# Fitting a minibinder to a cyclic nucleotide-binding domain

A proline, the first of three in a row, marks this site on a cyclic nucleotide-binding domain-containing protein from Pseudomonadota. Its ring sits in a loop near a helix and an exposed strand edge, and several side chains of a 66-residue minibinder gather around it.

Target sequence: MLVAGAPGAPAGNPRFSHFVQTVSVSTPLTLFLTQLLGPPPTAVQTWWTSAQCLQRQRGQPLIRAGEHWRHLWWVERGALRLYYLDRDGAESNKNFFLDGALCWPMTPTLRQQPVMFHVEPLEDSVVWTLPFPADADAPLPSAGWAPWAALEHRALCALLDGKMQREQEFLQLSARQRYARLLEQHPAWAERIALKHLASYLGVTDVSLSRLRSEMGLIKG

Starting binder: MTVLEQLQEVANMDLSKEEQKAEVGRIMKQFLPDFDEKDVKIADEPDETIYYFLYKGEMVYVYIQK

Predicted structure:
Amino acid sequence: MLVAGAPGAPAGNPRFSHFVQTVSVSTPLTLFLTQLLGPPPTAVQTWWTSAQCLQRQRGQPLIRAGEHWRHLWWVERGALRLYYLDRDGAESNKNFFLDGALCWPMTPTLRQQPVMFHVEPLEDSVVWTLPFPADADAPLPSAGWAPWAALEHRALCALLDGKMQREQEFLQLSARQRYARLLEQHPAWAERIALKHLASYLGVTDVSLSRLRSEMGLIKG
Amino acid sequence: MTVLEQLQEVANMDLSKEEQKAEVGRIMKQFLPDFDEKDVKIADEPDETIYYFLYKGEMVYVYIQK
């Protein structure tokens, strides 16, 4: 579909014939990426047009521990959690990705080794995917494209900053202080993610977090 | 002359970006009568010029080789 919904384009018109054969038309993901990065050059175009839409029900995993992560994901609508599962079956929430989140295997280890975490939706979700090859001998089609390189750099820095902040929070802040910071920095998580999953992310029980919420409302009033 | 041939000529002219947008807009309106001529954007890459615009909710890309 080269120009969807174009009015008055008669079949067989030589002008439209040439135009139709040379245009590319966006998907929701490629429209989002174009707004973020500008239009893909030809070397990137085939990669972006390979985007696929994935509809996932709550709890239907995108990836399991031990699998290789071979896709970029964009959450058009929904919420994903990333979590570790230990040998005893205990879960520890690593991160959440809500509407508009863009995520991919950002490091060589993530591209080359099986992941150590599971990814699943917390609610019915619409996720777009692009293939993300691990092979150093088959680099991304976007290799050398400056807007993409800048995005990768910004995303990696943001991820590192977030992990450093979370580390400091666990080492130095009380559970109350960590929860207060989560409310300030992630109001969408507080609104949309079940208390048990937030408690897991904060390293406390859901009972403890429920009590903290009650005390904070009584204190601040 | 085809739409692509006309766009190729525009890409080969020594025009400012504003002048290119105006010419591409004029050409596209001949094809798409409801086209808004002010919607045209340009990206200049080493090996190609990309004219792109939002049309009926979709981003359309036209690739012109240098």

That proline is target Pro39, and the binder meets it with Ala43, Ile50, Tyr52 and Tyr61. The binder's third strand pairs with the target backbone at Ser24 and Ser26, while its helices rest against target Phe19 and Thr22. Every structure and binding effect here is computed, and none is measured. Each step mutates the current lead, meaning the best design so far.

## Step 1: Ile50

Valine in place of Ile50, in the binder's second strand, is predicted to diminish binding. The isoleucine lies against target Pro39, and valine keeps its branched shape but is a carbon shorter. The variant yields no reliable pose, so poorer coverage of the proline ring is only an inference. The starting design remains the current lead.

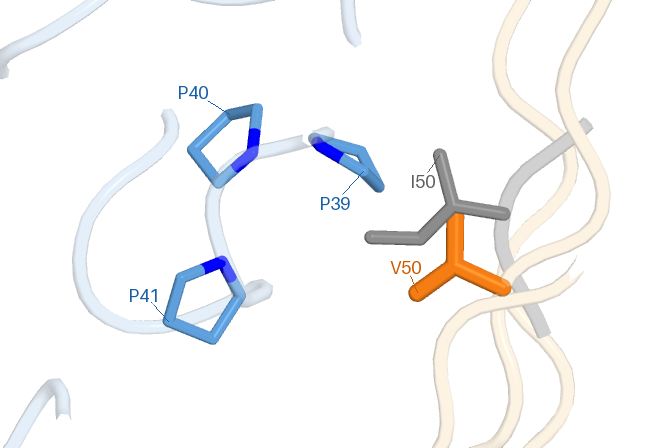
Valine in place of binder Ile50 near target Pro39, Pro40 and Pro41, with the old side chain gray, the new one orange and target residues blue. The close-ups each come from a single predicted structure, whose polar contacts are dashed; the text follows the consensus of the predictions, so the two can differ.

## Step 2: Glu58

With arginine in place of Glu58, in the third strand, the binder is predicted to bind far more tightly. The glutamate only grazes target Val25 and Ser26, whereas the arginine settles against Val25. The pose shifts, and binder Met28 leaves target Phe19.

Arginine's long aliphatic stem can cover a hydrophobic side chain while its charge stays in water, which may suit this spot better than a shorter acid does. Arg58 is carried forward.

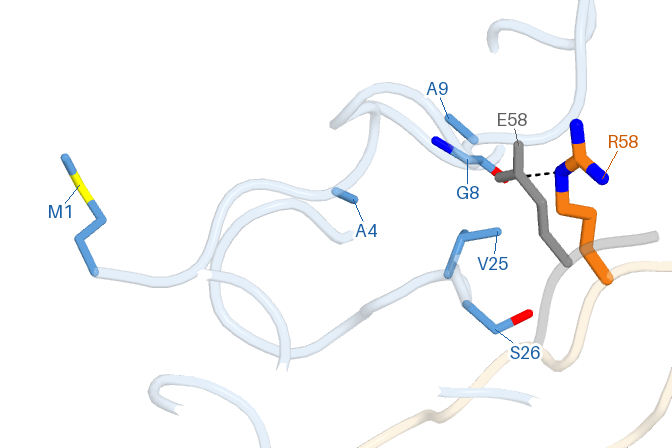
Arginine in place of binder Glu58, with target residues including Val25 and Ser26.

## Step 3: Val24

Isoleucine in place of Val24, in the binder's second helix, scores above the current lead. Neither side chain makes a lasting contact with the target. Elsewhere, binder Glu45 recovers a hydrogen bond to target Trp145 seen in the starting design. The extra carbon might improve the binder's internal packing, but local contacts do not explain the gain. Ile24 stays.

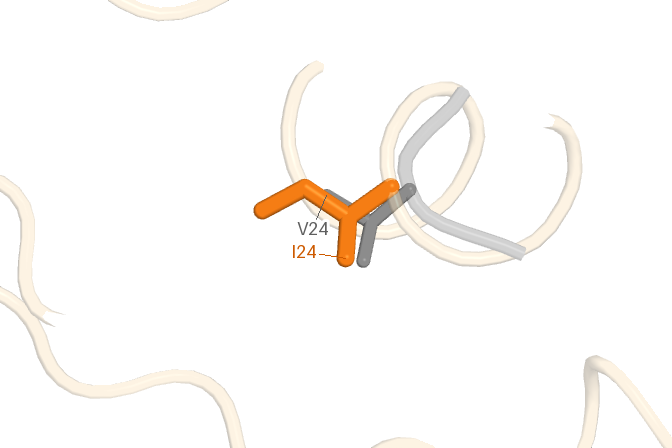
Isoleucine in place of binder Val24, with the old binder overlaid on the new pose and no target residue near enough to draw.

## Step 4: Gln20, Lys38 and Lys41

Leucine in place of Gln20, serine in place of Lys38 and methionine in place of Lys41 are together predicted to boost binding. They sit in the binder's second helix, a loop and the first strand, respectively, and none holds a steady contact with the target before or after.

The pose nevertheless moves. Binder Leu4 trades target Val20 for Val25, binder Gln8 leaves target His18 and Val20 for Val23, and binder Leu7 also reaches Val23. The first helix now covers the valines of the target strand, a plausible source of the gain, although no single mutation can take the credit. All three enter the current lead.

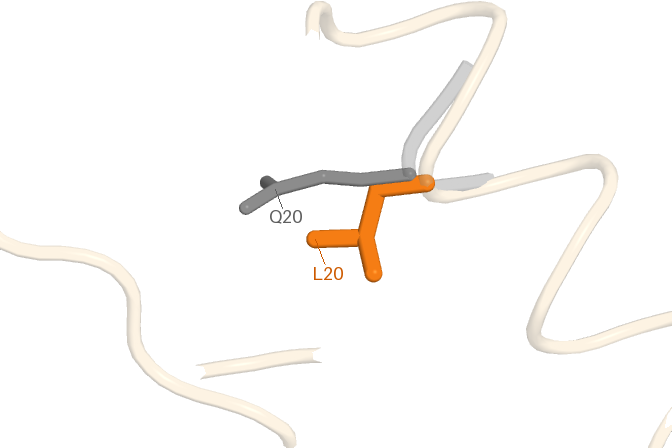
Leucine in place of binder Gln20, with the old binder overlaid on the new pose and no target residue within drawing range.

## Step 5: Met59

With leucine in place of Met59, in the third strand, the design is predicted to bind more weakly. Either residue hydrogen-bonds through its backbone to target Ser26 and lies against target Leu31 and Thr34.

The differences appear nearby. Binder Tyr52 loses target Thr34, and binder Tyr61 loses its hydrogen bond to the target Thr30 backbone. New contacts from binder Tyr61 to target Gln45, and from binder Ile64 and Gln65 to target Gln21, apparently do not compensate. Branched leucine may seat the sheet less well against the target helix than flexible methionine does. Met59 is retained.

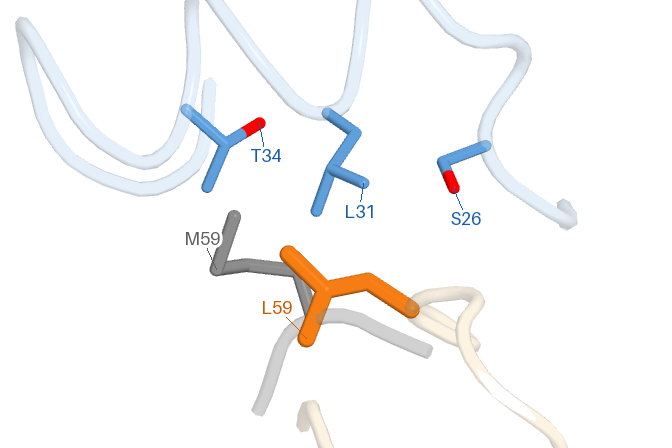
Leucine in place of binder Met59, beside target Ser26, Leu31 and Thr34.

## Step 6: Glu48, Arg58 and Met59

Valine in place of Glu48, leucine in place of Arg58 and glutamine in place of Met59 give a design that scores far below the current lead. It has no dependable pose, so only the old contacts offer clues.

Binder Glu48, in the second strand, hydrogen-bonds to target Thr42, which a valine side chain cannot do. Binder Arg58 by now stretches across target Val25, Thr27 and Pro28, probably beyond leucine's reach, and glutamine would bring a polar amide up to target Leu31. Any of these could contribute, and none is kept.

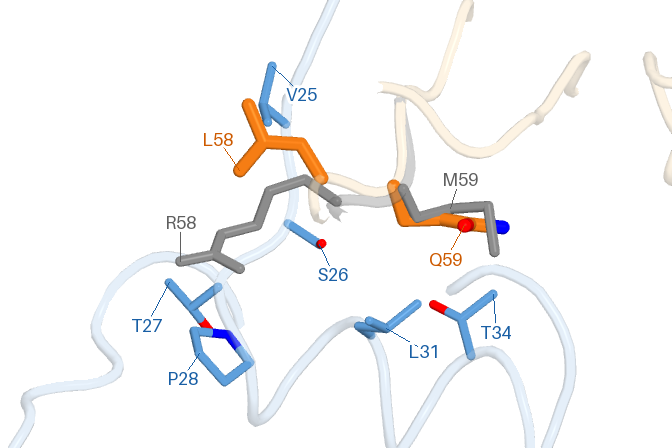
Glutamine in place of binder Met59 and leucine in place of Arg58, overlaid on the earlier pose near target Val25, Pro28, Leu31 and Thr34.

## Step 7: Gln8, Gly57 and Met59

Asparagine in place of Gln8, isoleucine in place of Gly57 and serine in place of Met59 are predicted to diminish binding sharply. The variant cannot be placed with confidence.

In the current lead, binder Gln8 rests on target Val23, and the loop residue Gly57 just brushes target Leu31. Asparagine shortens the reach of the first, while isoleucine may strain a turn that suits glycine. Serine would leave little to cover target Leu31 and Thr34. These effects cannot be separated, and the set is dropped.

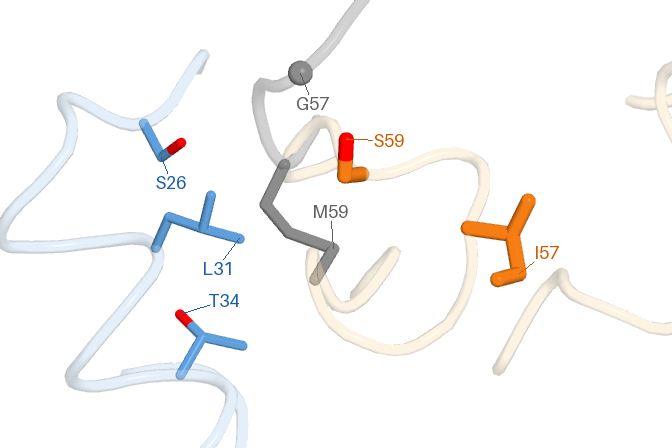
Serine in place of binder Met59 and isoleucine in place of Gly57, overlaid on the earlier pose beside target Ser26, Leu31 and Thr34.

## Step 8: Leu7, Leu54 and Met59

A design with valine in place of Leu7, aspartate in place of Leu54 and leucine in place of Met59 scores below the current lead. Binder Val7 only skims target Val23, which leucine covers, and Asp54 in the second strand gives up a marginal contact with target Leu31.

Binder Leu59 keeps methionine's contacts, but Tyr52 again loses target Thr34 and Tyr61 again meets target Gln45, suggesting that this rearrangement follows the leucine. Binder Arg58 also slips off target Pro28. Since Leu59 is unfavorable alone, the cost of the other mutations is unclear. The current lead stands.

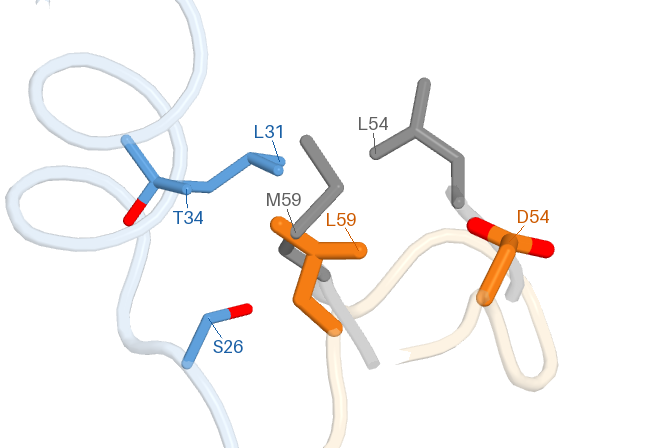
Leucine in place of binder Met59 and aspartate in place of Leu54, with target Ser26, Leu31 and Thr34.

## Step 9: Glu48, Met59 and Gln65

With lysine in place of both Glu48 and Met59, and asparagine in place of Gln65, the binder is predicted to bind far more weakly. No trustworthy pose emerges.

Lysine's side chain cannot accept hydrogen bonds from target Thr42 as binder Glu48 can, and at position 59 it would put a charge beside target Leu31. Binder Gln65 hardly reaches Thr42, so it seems the least likely cause, though nothing isolates it. All three mutations are discarded.

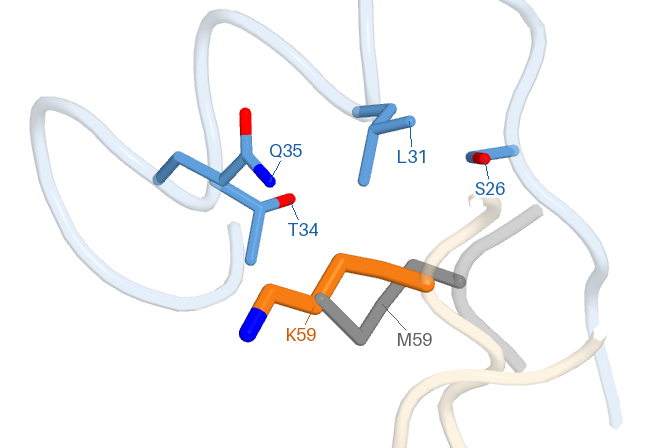
Lysine in place of binder Met59, overlaid on the earlier pose with target Ser26, Leu31, Thr34 and Gln35.

## Step 10: Tyr63

Phenylalanine in place of Tyr63, in the third strand, is predicted to diminish binding greatly. The residue still pairs with and lies against target Thr22, but the hydrogen bond to the target Pro40 backbone disappears, and the ring trades target Thr42 for Gln45. Binder Tyr61 also loses its bond to the target Thr30 backbone.

Only a hydroxyl has been removed, so that group probably pins the strand to the proline loop by donating to a backbone carbonyl. The current lead keeps its tyrosine.

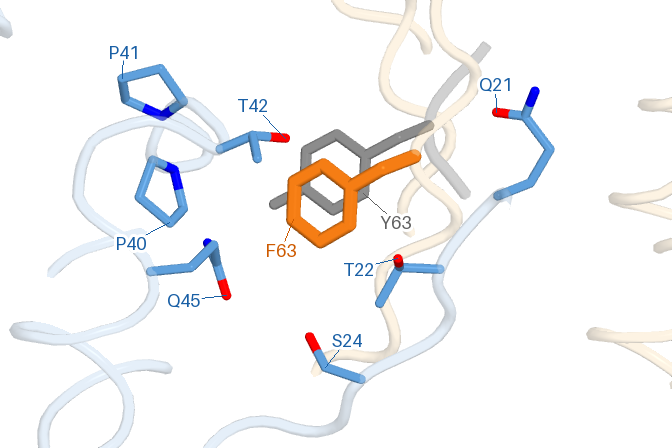
Phenylalanine in place of binder Tyr63, among target residues including Thr22, Pro40, Thr42 and Gln45.

## Step 11: Leu4, Arg58 and Val62

The combination of lysine in place of Leu4, glutamine in place of Arg58 and isoleucine in place of Val62 scores far below the current lead. Binder position 4 lets go of target Val25. Gln58 merely grazes target Val25 and Ser26, losing arginine's reach to Thr27 and Pro28. Binder position 62 leaves target Val23 for a faint contact with Thr22, and binder Gln8 loses Val23 too.

The bond from binder Tyr61 to target Thr30 also goes. Uncovering the target's strand valines is a likely explanation, though the blame cannot be apportioned. Nothing is carried forward.

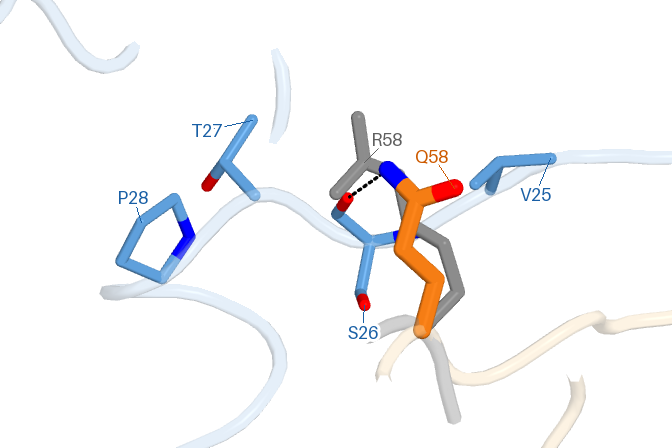
Glutamine in place of binder Arg58, alongside target Val25, Ser26, Thr27 and Pro28.

## Step 12: Val62

With glutamate in place of Val62, in the third strand, the design is predicted to bind much more weakly. The valine sits against target Val23, while the variant has no convincing pose. Burying a carboxylate against a hydrophobic side chain is costly, and glutamate favors strands less than valine does, so either effect could disturb the pairing. Val62 remains.

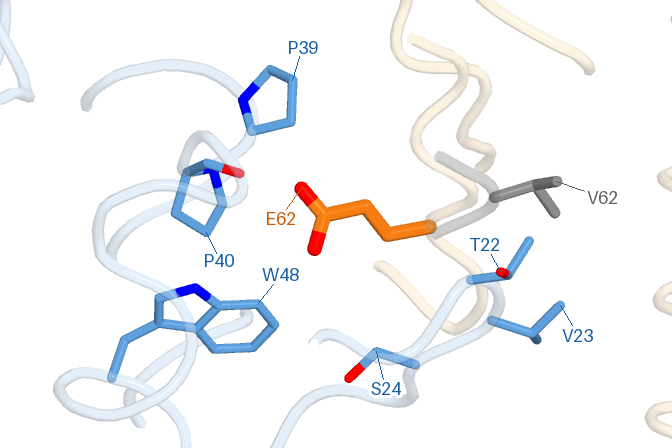
Glutamate in place of binder Val62, overlaid on the earlier pose with target residues including Thr22, Val23 and Ser24.

## Step 13: Leu7

Tyrosine in place of Leu7, in the first helix, is predicted to diminish binding. Leucine covers target Val23, but tyrosine only brushes target Val20 and Thr22, and the pose shifts. Binder Leu4 returns from target Val25 to Val20, and binder Gln8 leaves Val23 to hydrogen-bond with the target backbone at His18 and Val20. Binder Glu48 also loses its packing against target Thr42.

This largely reverses the helix contacts gained in step 4, perhaps because the ring is too bulky for leucine's slot. Leu7 is kept.

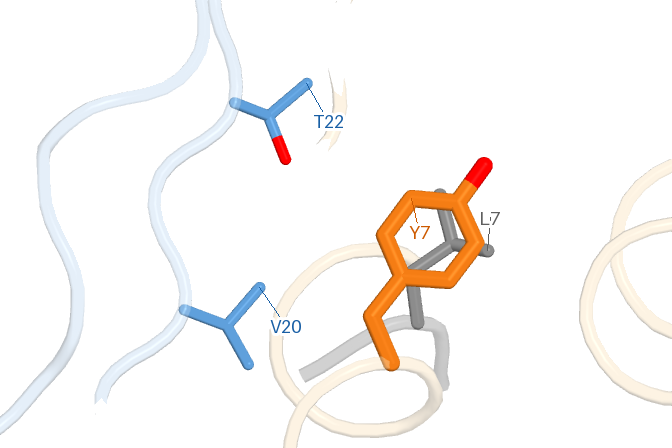
Tyrosine in place of binder Leu7 near target Val20 and Thr22, with the old binder overlaid on the new pose.

## Step 14: Ala11

Lysine in place of Ala11, also in the first helix, scores far below the current lead. Alanine scarcely meets target Thr22, whereas lysine lies against target Phe19 in a shifted pose. Binder Tyr61 gains target Gln45, but Arg58 loses target Pro28 and Val62 loses target Val23. The long side chain seems to win a peripheral contact at the expense of packing along the paired strands. Ala11 stays.

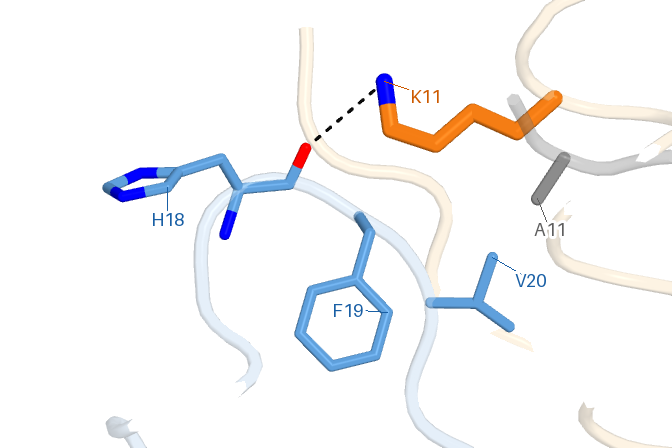
Lysine in place of binder Ala11 near target His18, Phe19 and Val20, with the old binder overlaid on the new pose.

## Step 15: Glu48

With glutamine in place of Glu48, the binder is predicted to bind more weakly. The amide still hydrogen-bonds to the backbone and side chain of target Thr42, but its packing moves to target Pro41. Binder Ile64 and Gln65 pick up target Gln21. A charged carboxylate may be the stronger acceptor here, although the contacts alone do not settle the matter. Glu48 is retained.

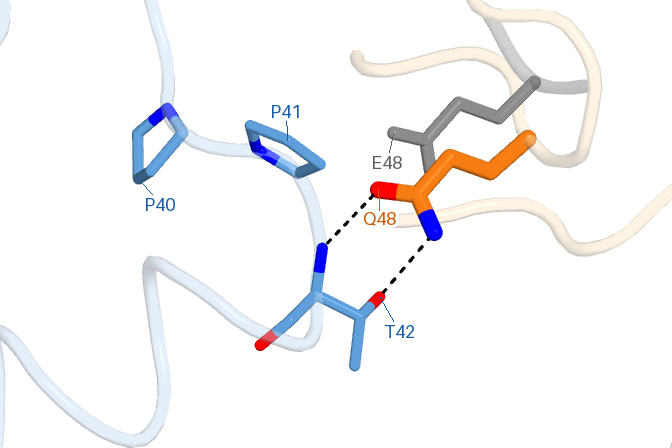
Glutamine in place of binder Glu48, beside target Pro40, Pro41 and Thr42.

## The resulting design and what the target favors

The best design is the one from step 4, carrying Leu20, Ile24, Ser38, Met41 and Arg58. It scores far above the start, and its interface is predicted with confidence.

Final binder: MTVLEQLQEVANMDLSKEELKAEIGRIMKQFLPDFDESDVMIADEPDETIYYFLYKGRMVYVYIQK

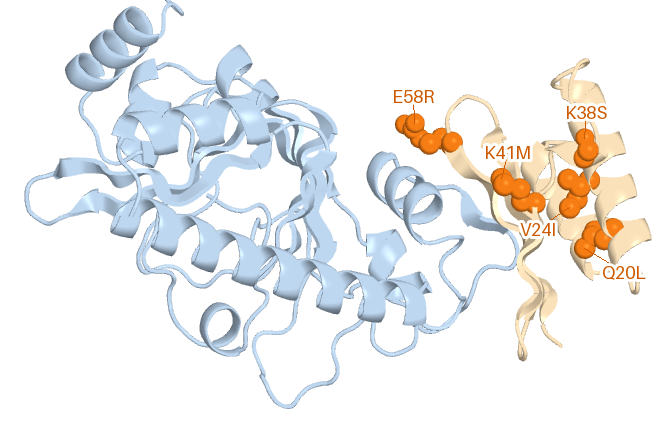
The whole final complex, with the target pale blue, the binder pale orange and side chains that differ from the start as orange spheres.

The predictions favor a binder strand that pairs with target Thr22, Ser24 and Ser26 through positions 63, 61 and 59. On one face, they prefer methionine at 59, against target Leu31 and Thr34, and tyrosine at 63, with its hydroxyl reaching the target Pro40 backbone. Isoleucine is preferred to valine at 50, over target Pro39, and glutamate to glutamine at 48, beside target Thr42. Binder Ala43, Tyr52 and Tyr61 complete the cover of Pro39, though no step tests them.

On the other face, the predictions favor keeping target Val23 and Val25 covered by aliphatic side chains at binder positions 4, 7 and 62. Arginine at 58, the one mutation with a large predicted gain, extends that cover toward target Pro28, and a small residue appears to suit position 11. Mutations away from the interface can also help, possibly by changing how the binder sits.

The models disfavor an acid at 62, bulk at 7 or 11, and peripheral contacts gained at the expense of central ones. Even conservative swaps at 48, 50, 59 and 63 carry a predicted cost.